The surface this binder covers is a patchwork. One strand of the target runs through its middle, mostly small and greasy but carrying an acidic residue. Loops at the edges supply two arginines, a glutamate and a glutamine, and neighbouring strands add more nonpolar and polar patches. The target is the PIH1D1/2/3 CS-like domain-containing protein from Pythium insidiosum; the binder is a nanobody, a single antibody domain that makes contact mainly through three loops, CDR1, CDR2 and CDR3. All structures and binding outcomes described here are computed predictions; nothing has been measured.

Target sequence: MSSSNQTDSPPSKLKTPSFQVLPGRTATELVVLVHVPDVKSTHERIAVDIGAASKLTVLIPGKYFLQTTLPFQVDERAQVQAAWREPFLQLVCQRVL

Starting binder sequence: QVQLVESGGGLVQAGGSLRLSCAVSGRTSDVPRVGWFRQAPGKEREFVAGIFLYGGSTYVADSAKGRFTISRDNAKNSVYLQMDSLKPEDTALYYCAAQDYVTNVNRGSASFYKYWGQGTQVTVSS

The predicted pose of the binder on its target:
């Protein structure tokens, strides 16, 4: 096979969605809206992580992958709440004061 | 389906070290997060450390910070728990666990982990 085998490429062929970060209802609440128009609002698989240095990762298998650094120090021990707000995935997280 | 197999437990003197391994097999693309939990006799199972597999973010419980390190080897589909400066209170049955996908993130609650290994015993003598 003379071409490089593109079937060995990582699943990074997932789309990178656009997003925006908004303040929430409280001083510690952050709201992230991830634009995912190809995603149904219920029963979709998601994986969300907030890691060191406030790195947010969102994976929707087969569709989207987002990895970004949030502009605040996020509380890594707090639960991240996810809700579908078509065409957005809404993530609510807490910042450290 | 996902299978988890722990290894590396044993008896060690206080101040010593052990490395636990968790081999992950099956539909590994369905596993975004692996965690280590432990359960001492008469105590509830507690979170020890976790790793998110799509970025390498790691988390270590306060009781183990500075002493335990979680890492991975993607080529071997394995997750490791390096345990240094072991204390008698670290004595427990240690479990490797994996999440499937979730709609809410909680890395430290056992109820959010779908797949579990059999456990490996760690005993730290004084």
């Amino acid at each position: 096979m003379s071409s490089s085998n593109q079937t060995d490429s990582p699943p990074s062929k997932l789309k990178t969605p656009s997003f925006q970060v908004l303040p929430g209802r409280t001083a510690t609440e952050l709201v992230v809206l991830v634009h995912v128009p190809d995603v149904k609002s219920t029963h979709e698989r998601i994986a969300v992580d907030i890691g060191a240095a406030s790195k947010l990762t969102v994976l929707i298998p087969g569709k989207y992958f987002l990895q970004t650094t949030l502009p605040f120090q996020v509380d890594e021990r707090a639960q991240v709440q996810a809700a579908w707000r078509e065409p957005f995935l809404q993530l609510v997280c807490q910042r450290v004061l | 389906q996902v299978q988890l197999v722990e290894s590396g437990g044993g008896l060690v003197q206080a101040g010593g070290s052990l490395r636990l391994s968790c081999a992950v097999s099956g539909r590994t693309s369905d596993v975004p997060r692996v965690g280590w939990f432990r359960q001492a006799p008469g105590k509830e199972r507690e979170f020890v450390a976790g790793i998110f597999l799509y970025g390498g973010s790691t988390y270590v419980a306060d009781s183990a910070k500075g002493r335990f390190t979680i890492s991975r080897d993607n080529a071997k589909n394995s997750v490791y728990l390096q345990m240094d400066s072991l204390k008698p209170e670290d004595t427990a049955l240690y479990y490797c666990a994996a999440q499937d996908y979730v709609t809410n993130v909680n890395r430290g609650s056992a109820s959010f982990y779908k797949y579990w290994g059999q456990g490996t015993q760690v005993t730290v003598s004084s």

Residues are numbered sequentially along each chain. The central strand is A47 to A52, with D49 as its acid. R45 and I46 lie at one edge, and the loop from E76 to V80 at another.

In the starting model, the binder's CDR1 places D30 in a salt bridge with the target's R45, and R33 in one with D49. In CDR2, F52 covers A47, V48, D49 and T57, while S57 and Y59 hydrogen-bond to D49. In CDR3, Y101 lies against R45 and I46, V102 and V105 make backbone hydrogen bonds to I46 and V80, and the side chain of R107 hydrogen-bonds to the backbone of I50 and E76. This design is the first running best.

### Mutant 1: D100R, Y101N, F112L

All three substitutions fall in CDR3. D100 has no lasting contact with the target, Y101 rests against the target's R45 and I46, and F112 only grazes Q79.

Once D100R, Y101N and F112L are introduced together, the predicted interaction between this binder and the target weakens. The model cannot place the new side chains reliably, so their contacts are unknown. One plausible factor is the loss of the aromatic ring at 101, since asparagine is smaller and polar, but the three changes are not separated. The starting design remains the running best.

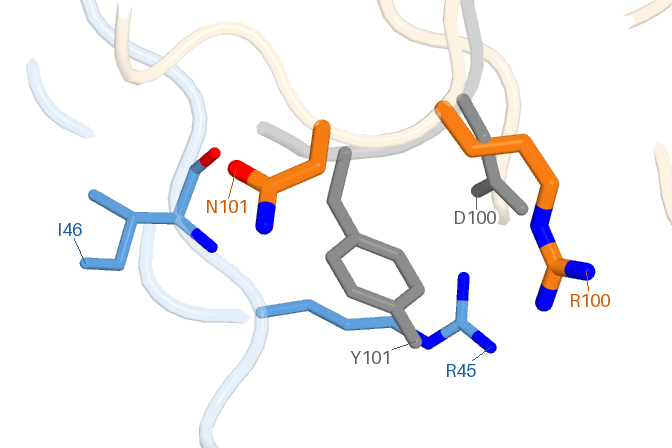
Close-up of Y101N and D100R near the target's R45 and I46, with the old side chains in gray, the new ones in orange and the target's residues in blue. In every panel, a dashed line is a polar contact in that particular model; the description keeps to bonds found in a majority of the models.

### Mutant 2: R107K

R107, in CDR3, uses its side chain to hydrogen-bond to the backbone of the target's I50 and E76.

The R107K variant's engagement with the target likely intensifies, and by a large margin. K107 keeps both backbone hydrogen bonds and is modelled in salt bridges with D49 and E76, also lying against E76. Nearby, the binder's Y59 trades its contacts with D49 and G51 for a hydrogen bond and packing with R77. The likely reason is charge: a positive lysine between two acids. R107K is carried forward as the new running best.

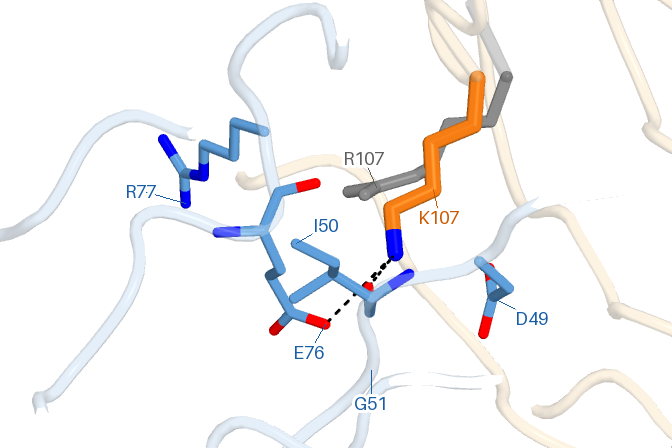
Close-up of R107K with the target's D49, I50, G51, E76 and R77.

### Mutant 3: F52D, S57N, T103V

Two substitutions are in CDR2 and one in CDR3. F52 covers the target's A47, V48, D49 and T57; S57 hydrogen-bonds to D49; T103 shares a backbone-to-backbone hydrogen bond with A82.

Consequence of F52D, S57N and T103V together: much weaker predicted binding. No reliable placement emerges for the new residues. F52D probably hurts, because it swaps a large nonpolar ring for a negative charge close to the target's own D49, though this mutant cannot apportion the blame. The running best still carries only R107K.

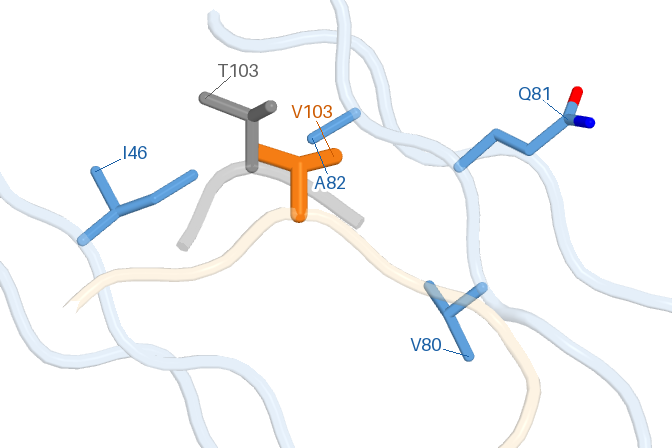
T103V laid onto the earlier design's pose, beside the target's I46, V80, Q81 and A82.

### Mutant 4: F52L

This mutant changes F52 alone. The phenylalanine still spans A47, V48, D49 and T57 on the target, and leucine is also nonpolar, but smaller and without a ring.

Note: F52L is expected to weaken the complex with the target severely. Again the model offers no dependable position for the new side chain. Because nothing else changes, the loss belongs to this substitution, and it suggests that greasiness alone is not enough here: the size or aromaticity of phenylalanine seems to matter. The running best is unchanged.

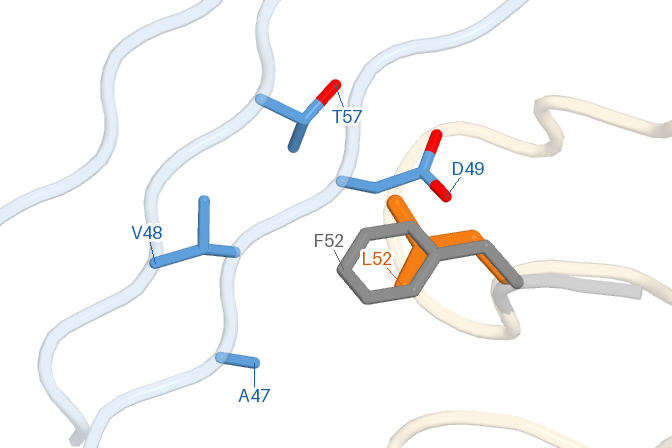
Close-up of F52L with the target's A47, V48, D49 and T57.

### Mutant 5: Y59H

Y59, in CDR2, hydrogen-bonds to the target's R77 and lies against it. Histidine is a smaller ring that can also hydrogen-bond.

If you make Y59H in this binder, predicted binding to the target goes down. Yet H59 is modelled keeping the hydrogen bond to R77 and resting against both E76 and R77. The listed contacts therefore do not explain the decline. Y59 stays in the running best.

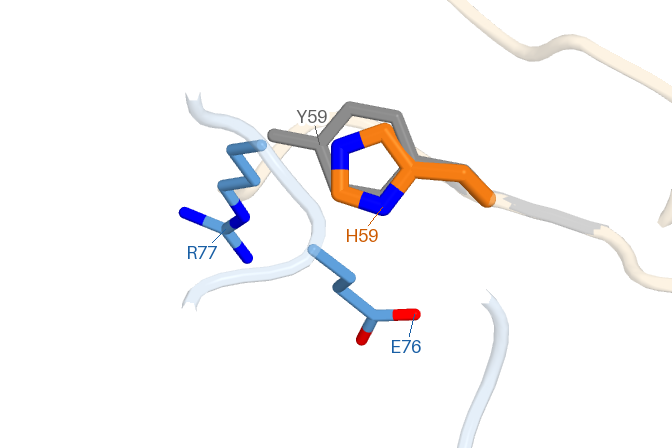
Close-up of Y59H with the target's E76 and R77.

### Mutant 6: L53W, V102S, N104T, K107R

L53, in CDR2, has no lasting contact with the target. The other three are in CDR3: V102 makes a backbone hydrogen bond with I46; N104 lies against Q81 and its side chain hydrogen-bonds to the backbone of A82; K107 bridges D49 and E76 and holds the backbone of I50 and E76.

Once L53W, V102S, N104T and K107R are introduced, the predicted interaction between this binder and the target weakens dramatically. The binder settles in a different position. W53 finds no lasting partner, S102 keeps its backbone bond, T104 loses contact, and R107 holds D49 and I50 but not E76. The lost hold on E76 may contribute, but four changes and a moved binder prevent a firm assignment. The running best keeps L53, V102, N104 and K107.

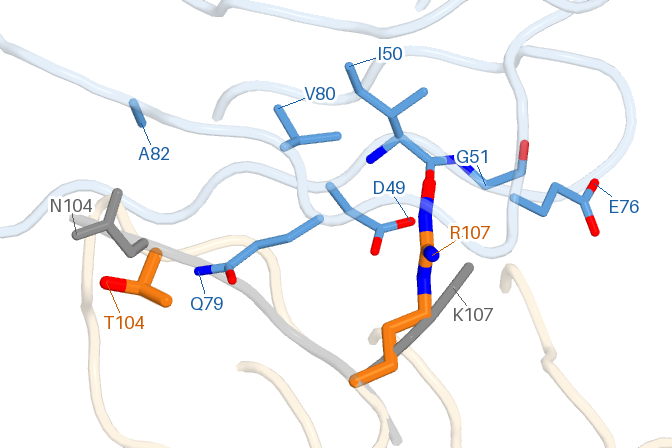
Close-up of K107R and N104T with the target's D49, I50, G51, E76, Q79, V80 and A82.

### Mutant 7: K107L

Here position 107 changes alone. K107 makes salt bridges to the target's D49 and E76 and hydrogen bonds to the backbone of I50 and E76; leucine is nonpolar and uncharged.

The K107L variant's engagement with the target likely fades, and steeply. L107 has no trustworthy modelled placement. The probable reason is simple: leucine's side chain can form neither the salt bridges nor the hydrogen bonds that lysine supplies. K107 stays in the running best.

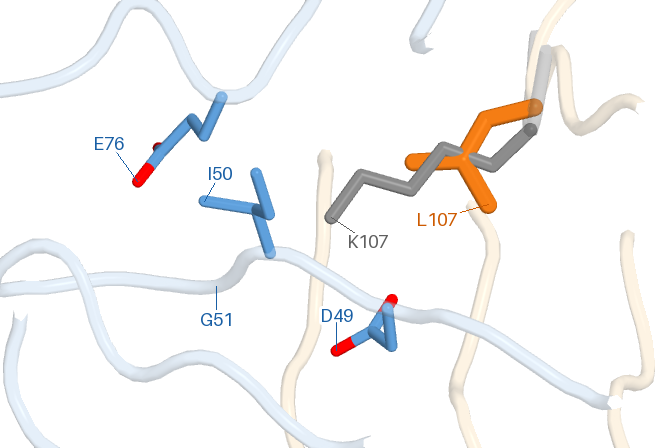
Close-up of K107L with the target's D49, I50, G51 and E76.

### Mutant 8: N106D

N106, in CDR3, lies against the target's Q79. Aspartate is similar in size but negatively charged.

Consequence of N106D: predicted binding is preserved, about level with the running best. D106 merely brushes Q79, so some packing is lost without a visible penalty. This contact probably contributes little in this setting. With no gain to keep, the running best retains N106.

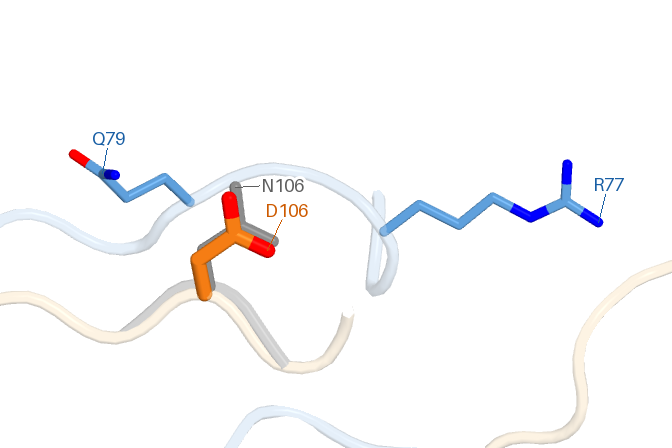
Close-up of N106D with the target's R77 and Q79.

### Mutant 9: G108L

G108, in CDR3, has no side chain beyond a hydrogen and no lasting contact with the target. Leucine adds a sizeable nonpolar group.

Note: G108L is expected to strengthen the complex with the target. L108 now lies against R77. In exchange, the binder's Y59 loses its hydrogen bond to R77 and D62 its salt bridge there, while K65 no longer sits near that like charge. The added leucine surface plausibly outweighs the lost polar contacts. G108L joins R107K in the new running best.

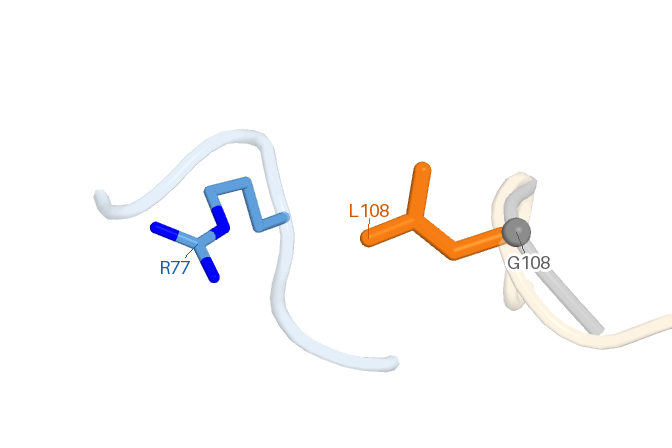
Close-up of G108L with the target's R77.

### Mutant 10: Y54F, G55S, T103L, N104T

In CDR2, Y54 rests against the target's L59, and G55 skims K55 and Q67. In CDR3, T103 has its backbone hydrogen bond with A82, while N104 touches Q81 and hydrogen-bonds to the backbone of A82.

If you make Y54F, G55S, T103L and N104T in this binder, predicted binding to the target goes up. F54 reaches A47 as well as L59, S55 meets T57, and L103 covers I46 and A82 while keeping its backbone bond. T104 shifts to Q79, giving up N104's contacts, and F112 loses its own touch on Q79. Extra nonpolar contact is a likely contributor, but the four effects are not isolated. All four substitutions are carried forward.

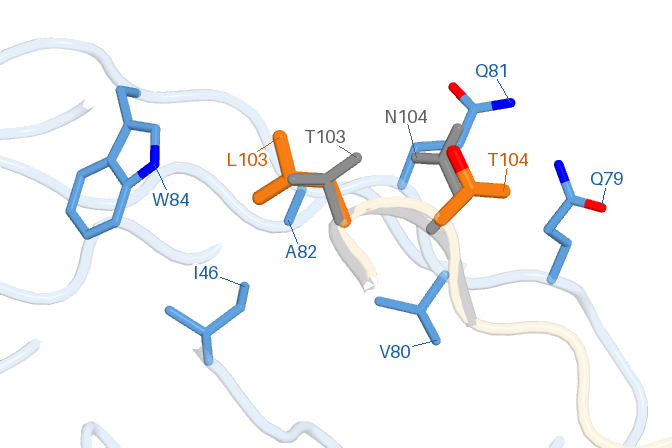
Close-up of T103L and N104T with the target's I46, Q79, V80, Q81, A82 and W84.

### Mutant 11: Y101F

Y101, in CDR3, now lies against the target's R45, I46, A47 and P61. Phenylalanine keeps the ring and drops the hydroxyl.

Once Y101F is introduced, the predicted interaction between this binder and the target persists essentially unaltered. F101 keeps all four contacts and adds L59; F112 regains Q79, while S57 loses its hydrogen bond to D49. The hydroxyl had no listed hydrogen bond to the target, which may be why its removal costs so little. The running best keeps Y101.

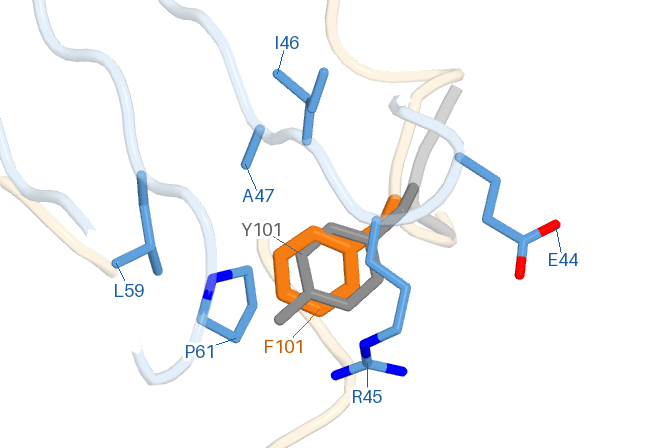
Close-up of Y101F with the target's E44, R45, I46, A47, L59 and P61.

### Mutant 12: V102I

V102, in CDR3, has only a marginal contact with the target's I46. Isoleucine is slightly larger and equally nonpolar.

The V102I variant's engagement with the target likely remains steady. I102 makes the same marginal contact, so the extra bulk apparently finds little to hold. V102 remains in the running best.

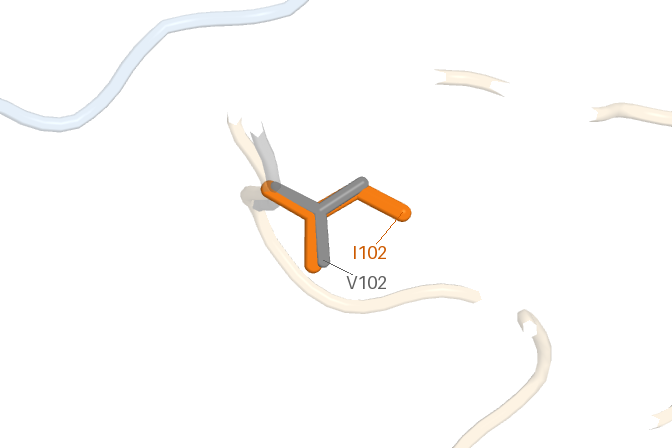
Close-up of V102I, where no target residue is close enough to be drawn.

### Mutant 13: P32Y, R33S, Y59F, L108K

In CDR1, P32 grazes A47, and R33 bridges D49 while hydrogen-bonding to the backbone of V48. In CDR2, Y59 rests against E76 and R77 with a hydrogen bond to R77. In CDR3, L108 lies against R77.

Consequence of P32Y, R33S, Y59F and L108K: far weaker predicted binding. The binder moves on the target. Y32 gains R45 and A47, but S33, F59 and K108 all lack lasting contacts. F54 picks up V48, D49 and T57 as F52 loses A47, V48 and T57. Losing R33's positive charge opposite D49 is a likely part of the damage, though not separable from the rest. None of these changes is kept.

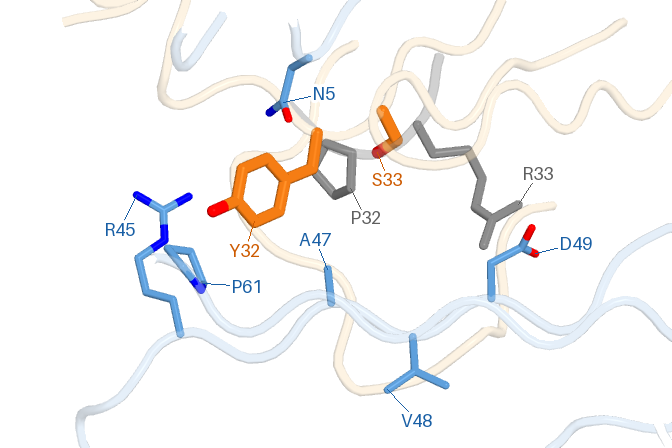
Close-up of P32Y and R33S with the target's N5, R45, A47, V48, D49 and P61.

### Mutant 14: P32S, T104P, N106R, L108M

P32 skims A47. The CDR3 residues are T104, resting against Q79; N106, which touches and hydrogen-bonds to Q79; and L108, against R77.

Note: P32S, T104P, N106R and L108M together are expected to weaken the complex with the target greatly. S32 still skims A47, P104 has slight contacts with V80, Q81 and A82, and R106 stays against Q79 without the hydrogen bond. M108 loses R77, Y59 loses its packing on E76 and R77, and S57 loses D49. The thinner contact around R77 may matter, but no single change can be blamed. The running best stands.

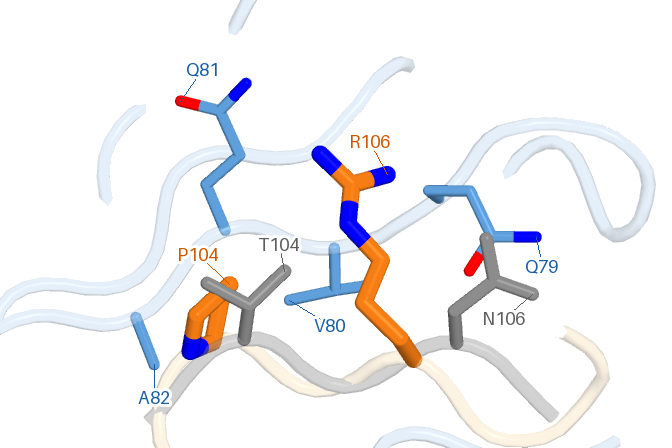
Close-up of T104P and N106R with the target's Q79, V80, Q81 and A82.

### Mutant 15: Y59I, Y101F, V102N

Y59 lies against E76 and R77 and hydrogen-bonds to R77. Y101 covers R45, I46, A47 and P61, and V102 barely reaches I46.

If you make Y59I, Y101F and V102N in this binder, predicted binding to the target goes up. I59 keeps its packing but not the hydrogen bond, F101 keeps all four contacts, and N102 remains marginal. N106 loses its packing on Q79. These contacts do not explain the gain, and Y101F alone made little difference earlier. All three substitutions enter the new running best.

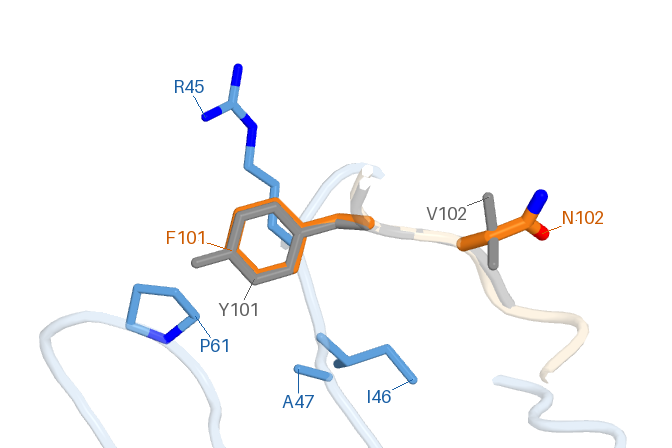
Close-up of Y101F and V102N with the target's R45, I46, A47 and P61.

### Mutant 16: R33Y, F54V, I59Y

R33 bridges D49 and hydrogen-bonds to the backbone of V48. F54 lies against A47 and L59, and I59 against E76 and R77.

Once R33Y, F54V and I59Y are introduced, the predicted interaction between this binder and the target weakens drastically. Y33 hardly meets D49; V54 contacts L59 and F65 but not A47; Y59 retains E76 and R77. P32 gains A47, while S57 loses D49 and V105 loses its packing on V80. The missing salt bridge from R33 is a plausible cause, with the other changes unresolved. The running best is not replaced.

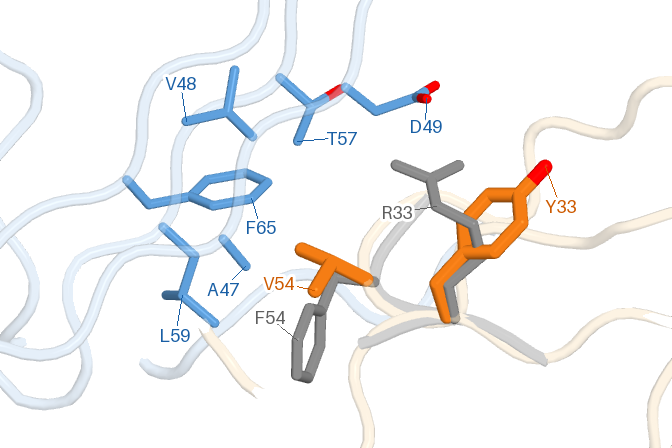
Close-up of F54V and R33Y with the target's A47, V48, D49, T57, L59 and F65.

### The overall best

The best design is the one reached with Y59I, Y101F and V102N, on top of R107K, G108L, Y54F, G55S, T103L and N104T. It is predicted to bind far better than the starting design.

Final binder sequence: QVQLVESGGGLVQAGGSLRLSCAVSGRTSDVPRVGWFRQAPGKEREFVAGIFLFSGSTIVADSAKGRFTISRDNAKNSVYLQMDSLKPEDTALYYCAAQDFNLTVNKLSASFYKYWGQGTQVTVSS

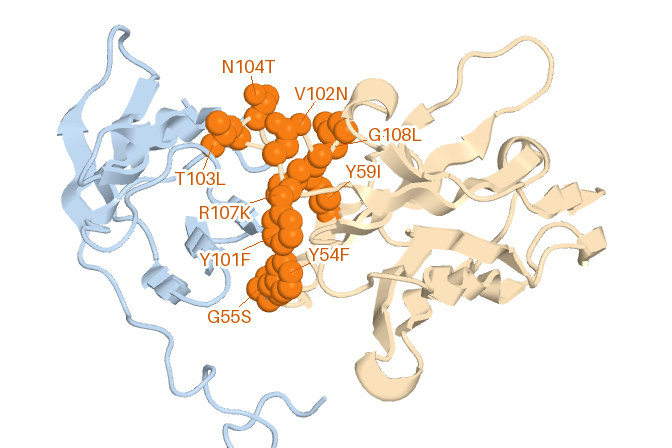
The whole final complex, with the target in pale blue, the binder in pale orange and the side chains that differ from the start as orange spheres.

### What this target wants from a binder

The predictions favor a positive charge facing the target's D49 and E76. Lysine at 107 is the clearest case: it beats arginine in the starting design, and leucine there is sharply worse. R33 also appears valuable for its salt bridge to D49; both mutants lacking it fare far worse, though each carries other changes.

They favor phenylalanine at 52, over A47, V48, D49 and T57. Leucine alone fails there, and aspartate appears in another failing mutant. An aromatic residue at 101 suits R45, I46, A47 and P61, with tyrosine and phenylalanine nearly equivalent.

Leucine at 108 helps against R77. Phenylalanine at 54 and leucine at 103 belong to an improved group, so their individual worth is less certain. At 59, histidine is worse than tyrosine, while isoleucine is favored only in combination. Positions 102 and 106 tolerate the mild single changes V102I and N106D.

Avoid removing the positive charge at 107 or shrinking F52, and be wary of replacing R33. Treat multiple changes around R77 cautiously: combinations that lose L108's contact there do poorly, but the cause remains unresolved.